# Shaping an antibody against a Rieske domain protein

The target, a Rieske domain-containing protein from a Planctomycetota bacterium: MSDPLDLLRVPGVARLQEGEAKKVRYPHGGDTLEILLCRVDGRLYALDTLCPHEGGRLSEGPLSQGRYATCPLHLYRFEPTNGASVGIECAPAKVYRVDEKDGCALVWIEEAV

The starting antibody Fv: VH: EVQLQQSGAELVRPGALVKLSCKASGFTFTDYVIHWVKQRPEQGLELIGWINPNNGDIIYDPKFQDKASITADTSSNTAYLQLSSLTSEDTAVYYCARFRDKQIDYWGQGTTLTVSS VL: DIKMTQSPSSMSASLGESVTITCKASRDIRNFLSWYQQKPWKSPKTLIYYADKLADGVPSRFSGSGSGQDYSLTISSLESDDTATYYCLQLYEVPFTFGSGTKLELK

Predicted starting complex, target first:
Amino acid sequence: MSDPLDLLRVPGVARLQEGEAKKVRYPHGGDTLEILLCRVDGRLYALDTLCPHEGGRLSEGPLSQGRYATCPLHLYRFEPTNGASVGIECAPAKVYRVDEKDGCALVWIEEAV
Amino acid sequence: EVQLQQSGAELVRPGALVKLSCKASGFTFTDYVIHWVKQRPEQGLELIGWINPNNGDIIYDPKFQDKASITADTSSNTAYLQLSSLTSEDTAVYYCARFRDKQIDYWGQGTTLTVSS
Amino acid sequence: DIKMTQSPSSMSASLGESVTITCKASRDIRNFLSWYQQKPWKSPKTLIYYADKLADGVPSRFSGSGSGQDYSLTISSLESDDTATYYCLQLYEVPFTFGSGTKLELK
Repeated sequence: MSDPLDLLRVPGVARLQEGEAKKVRYPHGGDTLEILLCRVDGRLYALDTLCPHEGGRLSEGPLSQGRYATCPLHLYRFEPTNGASVGIECAPAKVYRVDEKDGCALVWIEEAV
Repeated sequence: EVQLQQSGAELVRPGALVKLSCKASGFTFTDYVIHWVKQRPEQGLELIGWINPNNGDIIYDPKFQDKASITADTSSNTAYLQLSSLTSEDTAVYYCARFRDKQIDYWGQGTTLTVSS
Repeated sequence: DIKMTQSPSSMSASLGESVTITCKASRDIRNFLSWYQQKPWKSPKTLIYYADKLADGVPSRFSGSGSGQDYSLTISSLESDDTATYYCLQLYEVPFTFGSGTKLELK
């Protein structure tokens, strides 16, 4: 387990159902870090909500086709597994490592390069 | 020349269903999101929802999720707004609009819907 | 939901003056704010997007400013044609929300 100062703990993620996404906000570095937690094929994924296309914010709620995070500006789709865009040419969305333990998400903020 | 041509005014009774249309021309319909906006006198503007005609994805404002159904027909380059269980609160002007980059850059002329008993 | 507080609700001003209309968001919207003009019986027209970007064909006497939660539309050198209602819109978080509008009348 990494340094607690680099770890965000999100309780209650057992209630996040398949094909759903939930936003969490965390004060970080003098700004607000906004993370989208997604449940796909039983697994939890974490993306920064910043859409790499035009700077919109990825939406919480139902995932597109139960699988894709969506930017609400243009309704572009992104893979929660690796941030890759779907059907368009665009830089990937930023992803974070996340583990699920005892109904909590453990999200590493400063992911390894 | 970009155009969004909306269907004509509608006068309907409460409880009815209506389908409004917005026909696009002068641009590639599937490249842009289409927004639907409601305006009642003295109530200002409300965004109902929007659709990407390329992938079929739709977002609704929660206030309209049980009222509105948005669709698009790429063979006719037409977006539709269907409103159900009409009440006097649905009396309004309805706009379609094209979203490009970070802005709504073109508005249709509006369709007046009057719900009257 | 992000609430947009627009002020004033109405105003009168003279030809040639400058006026400023404000919108305050209940949370940081990171410049995802646009301004619209609507003349009576007409469709809205986009004036400003992304806080300070002038839409195509809009005169430079319209300008936008602000960041974070606080945004302004300034109209300099008012003309009689500027009589309209002005709305802000945040495009940061669903549901996207309009301000309640500002009616501007020229004396």

The site includes a loop presenting P72, L73, H74 and L75, another running through E54, G55 and R57, and strands bearing R25 and R77. Antibody residues are marked heavy or light and numbered sequentially along each chain; unmarked residues are the target's.

Every structure and binding outcome here is computed, not measured. Each trial mutates the working design, the best so far.

## Heavy I to P at position 59, F to M at 99; light R to K at 27

What happens when two hydrophobic residues change shape and an arginine becomes lysine? The predicted effect is strongly negative. Heavy I59 and heavy F99 originally cover P72 through L75, while light R27 lies near R25. The variant cannot be placed reliably, so disrupted packing is only a guess.

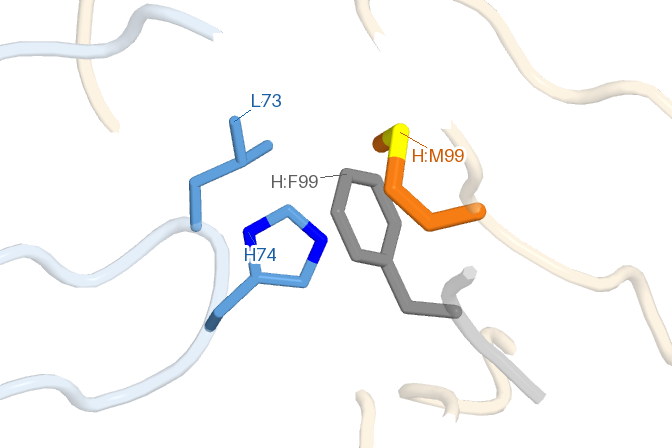
Heavy F to M at position 99 beside L73 and H74, with the old side chain gray, the new orange and target residues blue. Dashes in these pictures mark polar contacts in a single prediction; a bond that most other predictions lack is treated as absent in the text.

## Heavy I to L at position 59; light F to R at 32, Y to T at 92

Can two aromatics turn polar alongside a conservative swap? This is predicted to impair binding severely. Heavy I59 meets P72 and L75, light F32 covers G55, G56 and L73, and light Y92 meets R57. No dependable pose emerges, though added positive charge near R57 could be unfavorable.

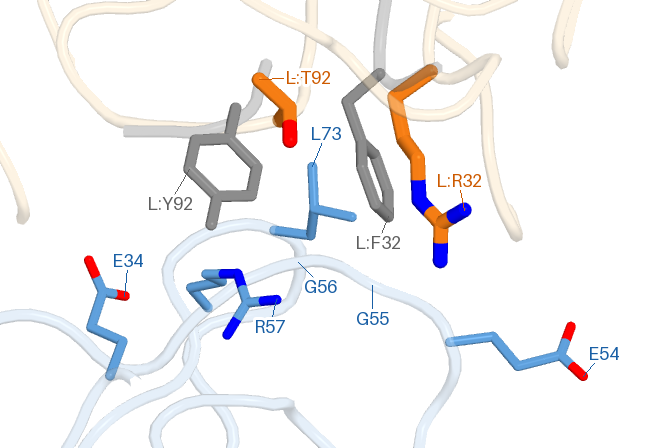
Light F to R at position 32 and Y to T at 92, with G55, R57 and L73.

## Heavy I to F at position 51; light F to M at 96

Suppose one chain gains a ring and the other loses one? The pair is predicted to be very harmful. Heavy position 51 only grazes L75 either way. Light M96 keeps the P72 contact but loses L73, suggesting that phenylalanine spans this patch better.

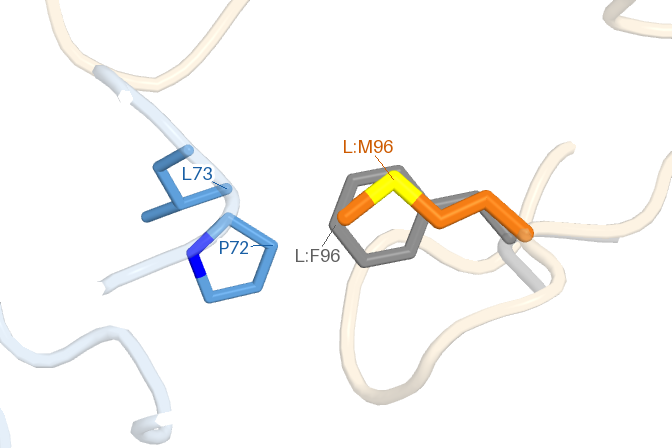
Light F to M at position 96, with P72 and L73.

## Heavy V to I at position 33, I to V at 51

Does trading these similar side chains matter? The predicted effect is negative. Heavy I33 adds L75 to its H74 contact, and heavy position 51 stays peripheral. However, heavy N55 loses hold of R77, which may outweigh the extra packing.

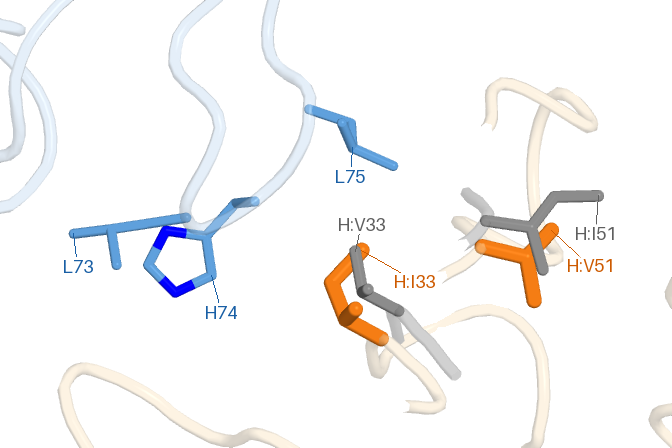
Heavy V to I at position 33 and I to V at 51, with H74 and L75.

## Heavy N to A at position 55; light R to K at 27, F to L at 32

How do smaller side chains fare? They are predicted to impair binding. Heavy A55 gives up hydrogen bonds to the L75 backbone and R77, a plausible cost. Light K27 leaves R25, which pairs with light D28, and light L32 touches R57 instead of G55, G56 and L73.

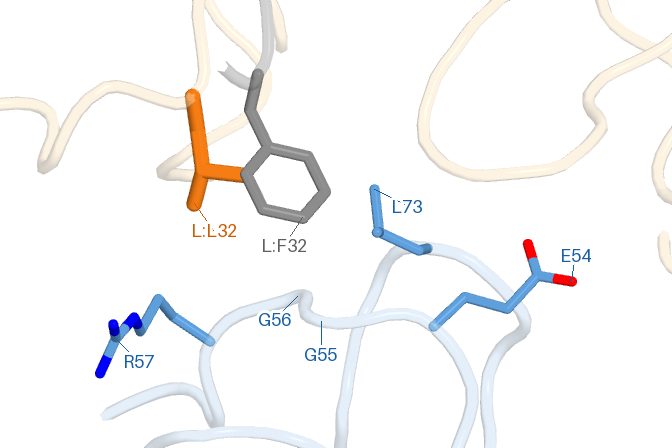
Light F to L at position 32, with G55, G56, R57 and L73.

## Heavy D to L at position 57, I to L at 59; light F to Y at 32

What do two leucines and a tyrosine bring? They are predicted to be harmless, without gain, and are not kept. Heavy L57 replaces bonds to S64 and R77 with nonpolar contact to R77, while heavy L59 preserves its packing. Light Y32 hydrogen-bonds to R57 and the G55 backbone, perhaps compensating.

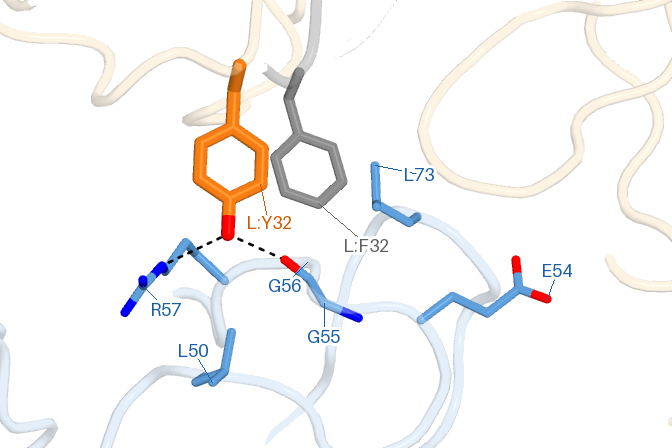
Light F to Y at position 32, with G55 and R57.

## Heavy D to S at position 57, F to V at 99; light Y to I at 92

What if an acid and two rings go? The combination is predicted to be harmful. Heavy S57 lacks the R77 salt bridge, and heavy V99 scarcely reaches L73 and H74. Light I92 retains R57 and adds G56, apparently too little in return.

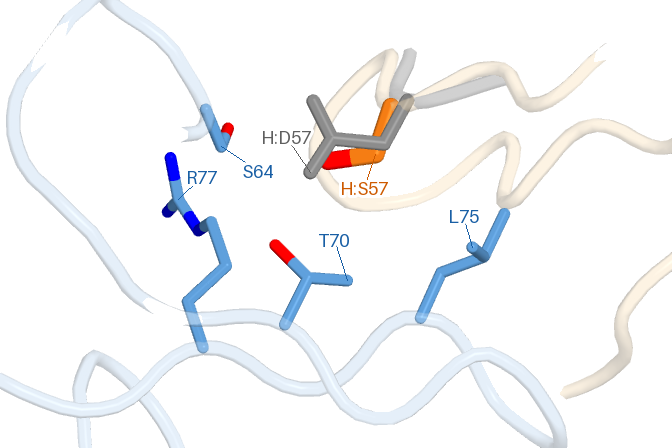
Heavy D to S at position 57, with S64, L75 and R77.

## Heavy D to E at position 57, F to N at 99

Can a longer acid and a small amide serve here? The predicted effect is negative. The antibody shifts pose: heavy E57 meets S59 and P72 rather than S64, L75 and R77, and heavy N99 leaves L73 and H74. Keeping a charge need not keep its salt bridge.

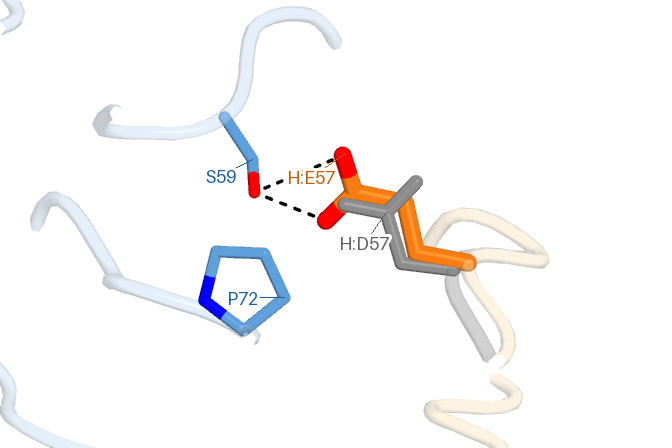
Heavy D to E at position 57, with S59 and P72, the old binder overlaid on the new pose.

## Heavy N to I at position 52, D to E at 101; light Y to N at 92

What comes of changing three loops together? Binding is predicted to be greatly impaired. Heavy N52 and heavy D101 originally hydrogen-bond with H74, and light Y92 rests against R57. The new placement is too uncertain to reveal a cause.

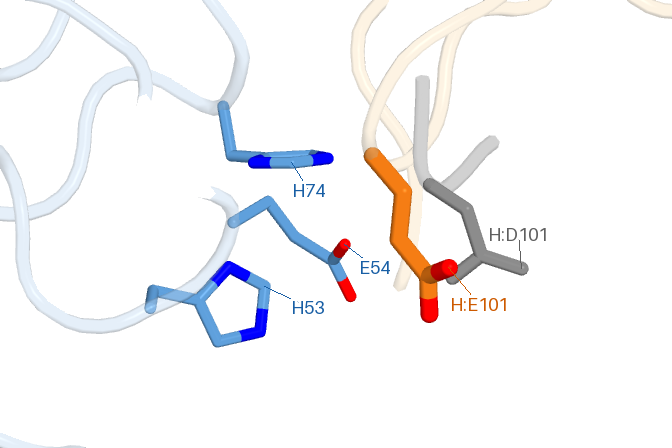
Heavy D to E at position 101, with E54 and H74, the variant overlaid on the earlier pose.

## Heavy N to S at position 52, I to E at 58; light Y to D at 92

How does the site take a serine and two acids? They are predicted to improve binding, and all three enter the working design. Light D92 keeps the R57 contact and adds a salt bridge, a likely contributor, though not isolated. Heavy S52 still touches L75 but loses the H74 backbone bond; heavy E58 remains marginal.

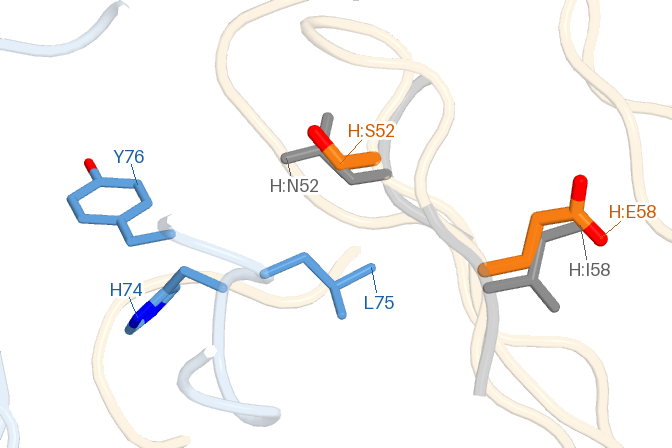
Heavy N to S at position 52 and I to E at 58, with H74 and L75.

## Heavy I to E at position 51, D to P at 57; light R to Y at 30

What about glutamate, proline and tyrosine together? The predicted effect is strongly negative. Heavy P57 loses S64 and R77, and nearby heavy N55 loses its hydrogen bonds, perhaps because proline distorts the loop. Light Y30 drops arginine's bond to the G55 backbone, while heavy position 51 still only brushes L75.

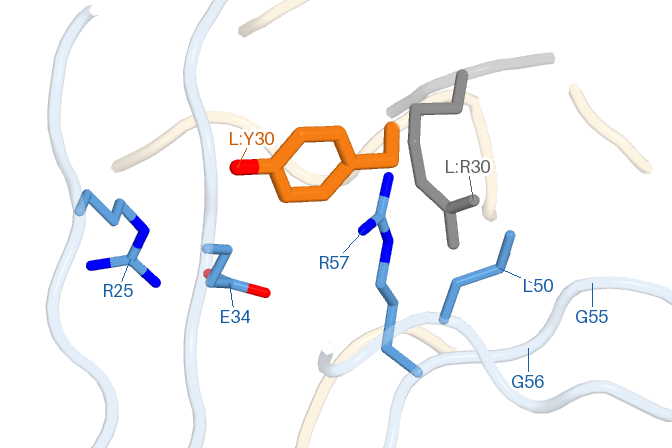
Light R to Y at position 30, with G55 and R57.

## Light R to F at position 27, V to D at 94

Suppose the light chain becomes more negative? This is predicted to be helpful, and both mutations join the working design. Light F27 lies against R25, replacing a like-charge encounter. Light D94 keeps the P72 contact and gains a hydrogen bond to S59. Either or both could explain the gain.

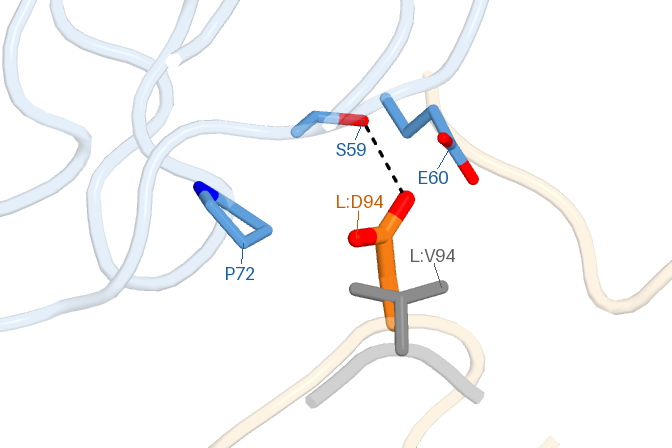
Light V to D at position 94, with S59, E60 and P72.

## Heavy I to T at position 59, F to L at 99; light D to N at 92

Are these modest substitutions interchangeable with the originals? Together they are predicted to be very harmful. In an altered pose, heavy T59 and light N92 have no stable partners, and heavy L99 leaves L73 and H74 for D31 and T32. Both hydrophobic packing and the R57 salt bridge are lost at these positions.

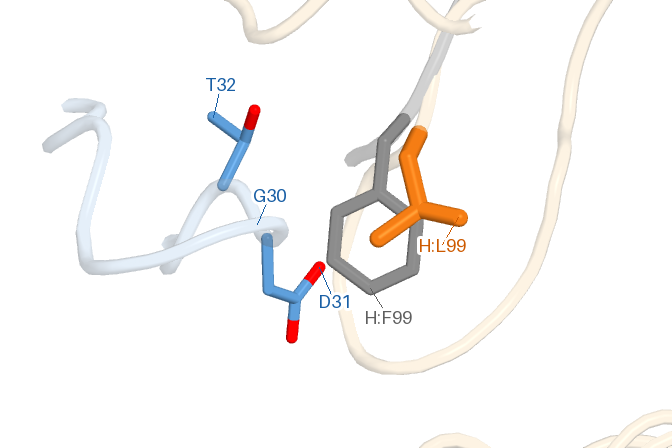
Heavy F to L at position 99, with D31 and T32, the old binder overlaid on the new pose.

## Light F to R at position 27, R to S at 30, D to V at 94

What if two positions revert while a third shrinks? This is predicted to impair binding sharply. Like charges meet again at R25, and the S59 bond disappears. Light S30 also loses G55 and R57, hinting that arginine's reach is useful there despite its charge.

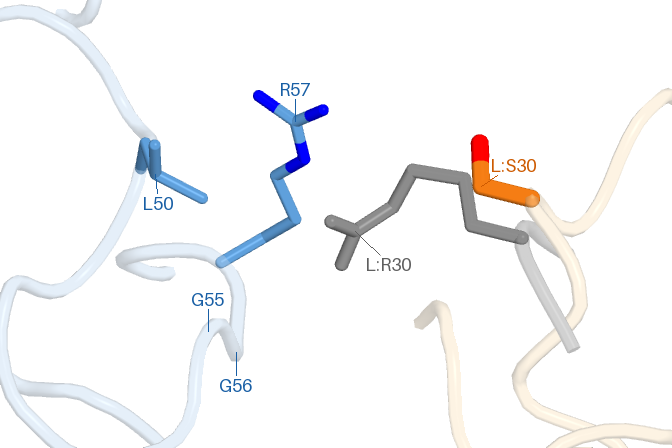
Light R to S at position 30, with G55 and R57.

## Heavy K to N at position 102; light D to L at 94

What follows from removing a charge on each chain? The predicted effect is negative. Heavy N102 trades the E54 salt bridge for a hydrogen bond to that residue's backbone. Light L94 touches P72 but, like valine, offers S59 no polar partner. Both losses may count.

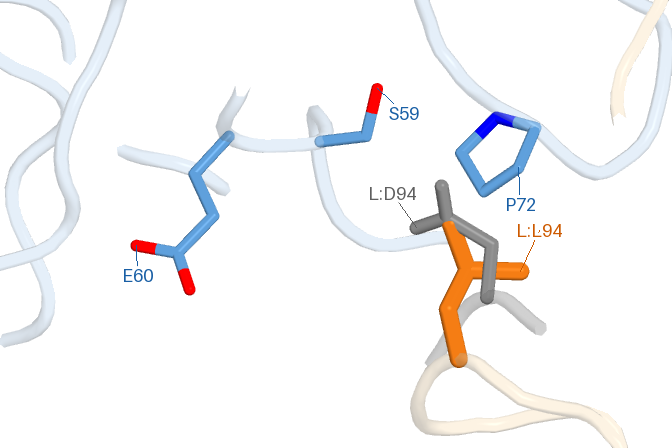
Light D to L at position 94, with S59 and P72.

## Heavy N to Q at position 55; light F to I at 32

Does shape matter when polarity is preserved? This pair is predicted to be very harmful. Heavy Q55 loses the bonds to L75 and R77, and light I32 no longer holds G55 and L73. Amide length and a flat ring may both matter for fit.

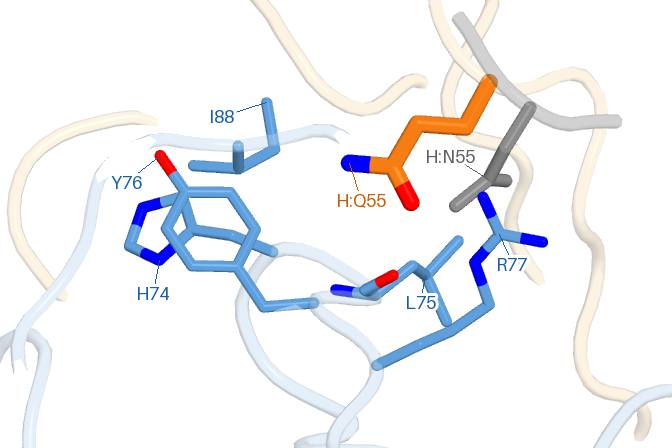
Heavy N to Q at position 55, with L75 and R77.

## Heavy E to L at position 58; light R to Q at 30, D to Y at 92

And if three charged residues turn neutral? A large negative effect is predicted. Heavy E58 hardly contacts the target, but light R30 and light D92 both engage R57. Their loss is a possible cause, with no trustworthy pose to confirm it.

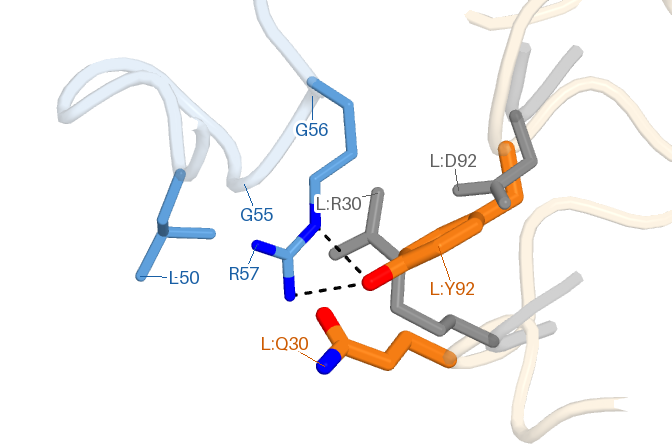
Light R to Q at position 30 and D to Y at 92, with G55 and R57.

## Heavy S to P at position 52, D to N at 101; light F to V at 96

How do proline, asparagine and valine fit? They are predicted to impair binding severely. Beforehand, heavy S52 touches L75, heavy D101 bonds to H74 near the like-charged E54, and light F96 covers P72 and L73. The variant's placement is unresolved, leaving the cause open.

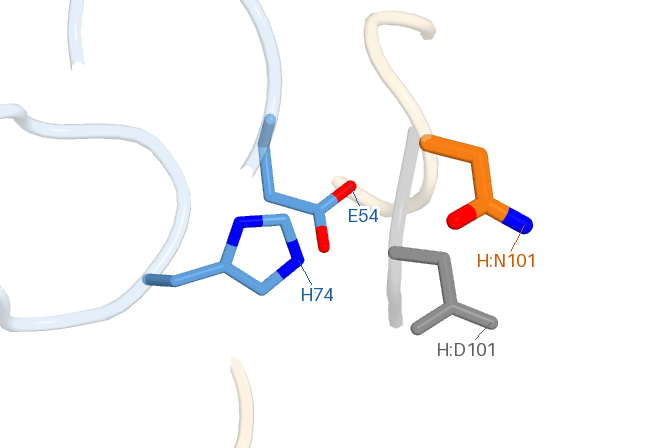
Heavy D to N at position 101, with E54 and H74.

## The final design and what the target wants

The best design overall: VH: EVQLQQSGAELVRPGALVKLSCKASGFTFTDYVIHWVKQRPEQGLELIGWISPNNGDEIYDPKFQDKASITADTSSNTAYLQLSSLTSEDTAVYYCARFRDKQIDYWGQGTTLTVSS VL: DIKMTQSPSSMSASLGESVTITCKASFDIRNFLSWYQQKPWKSPKTLIYYADKLADGVPSRFSGSGSGQDYSLTISSLESDDTATYYCLQLDEDPFTFGSGTKLELK

It carries heavy S52 and E58 with light F27, D92 and D94. Its interface is confidently modelled, and it is predicted to bind better than the start.

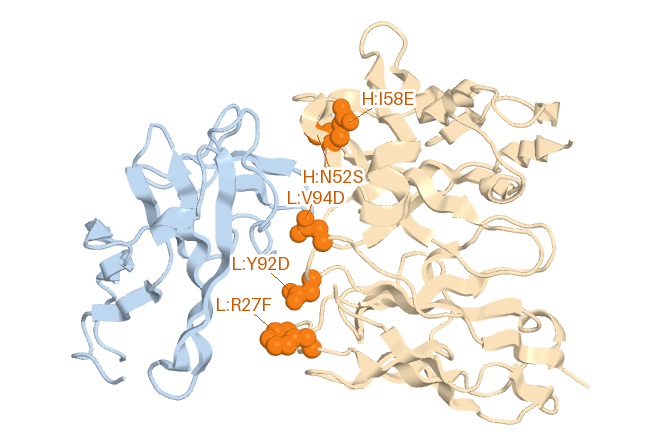
The final complex, target pale blue and binder pale orange, with mutated side chains as orange spheres.

The predictions favor hydrophobic cover over P72 through L75: aromatic heavy W50, heavy F99 and light F96, supported by heavy V33 and heavy I59. Light position 32 appears to suit a ring beside G55, either phenylalanine or tyrosine.

Around that core, they favor matched polar partners: heavy N55 and heavy D57 for R77, heavy K102 for E54, light R30 for the G55 backbone, light D92 for R57 and light D94 for S59. Near R25, they favor neutral light F27 alongside acidic light E93.

They argue against removing the core rings, putting proline in the second heavy-chain binding loop, or resizing heavy N55. Because the mutations come in groups, each single-position preference remains an inference.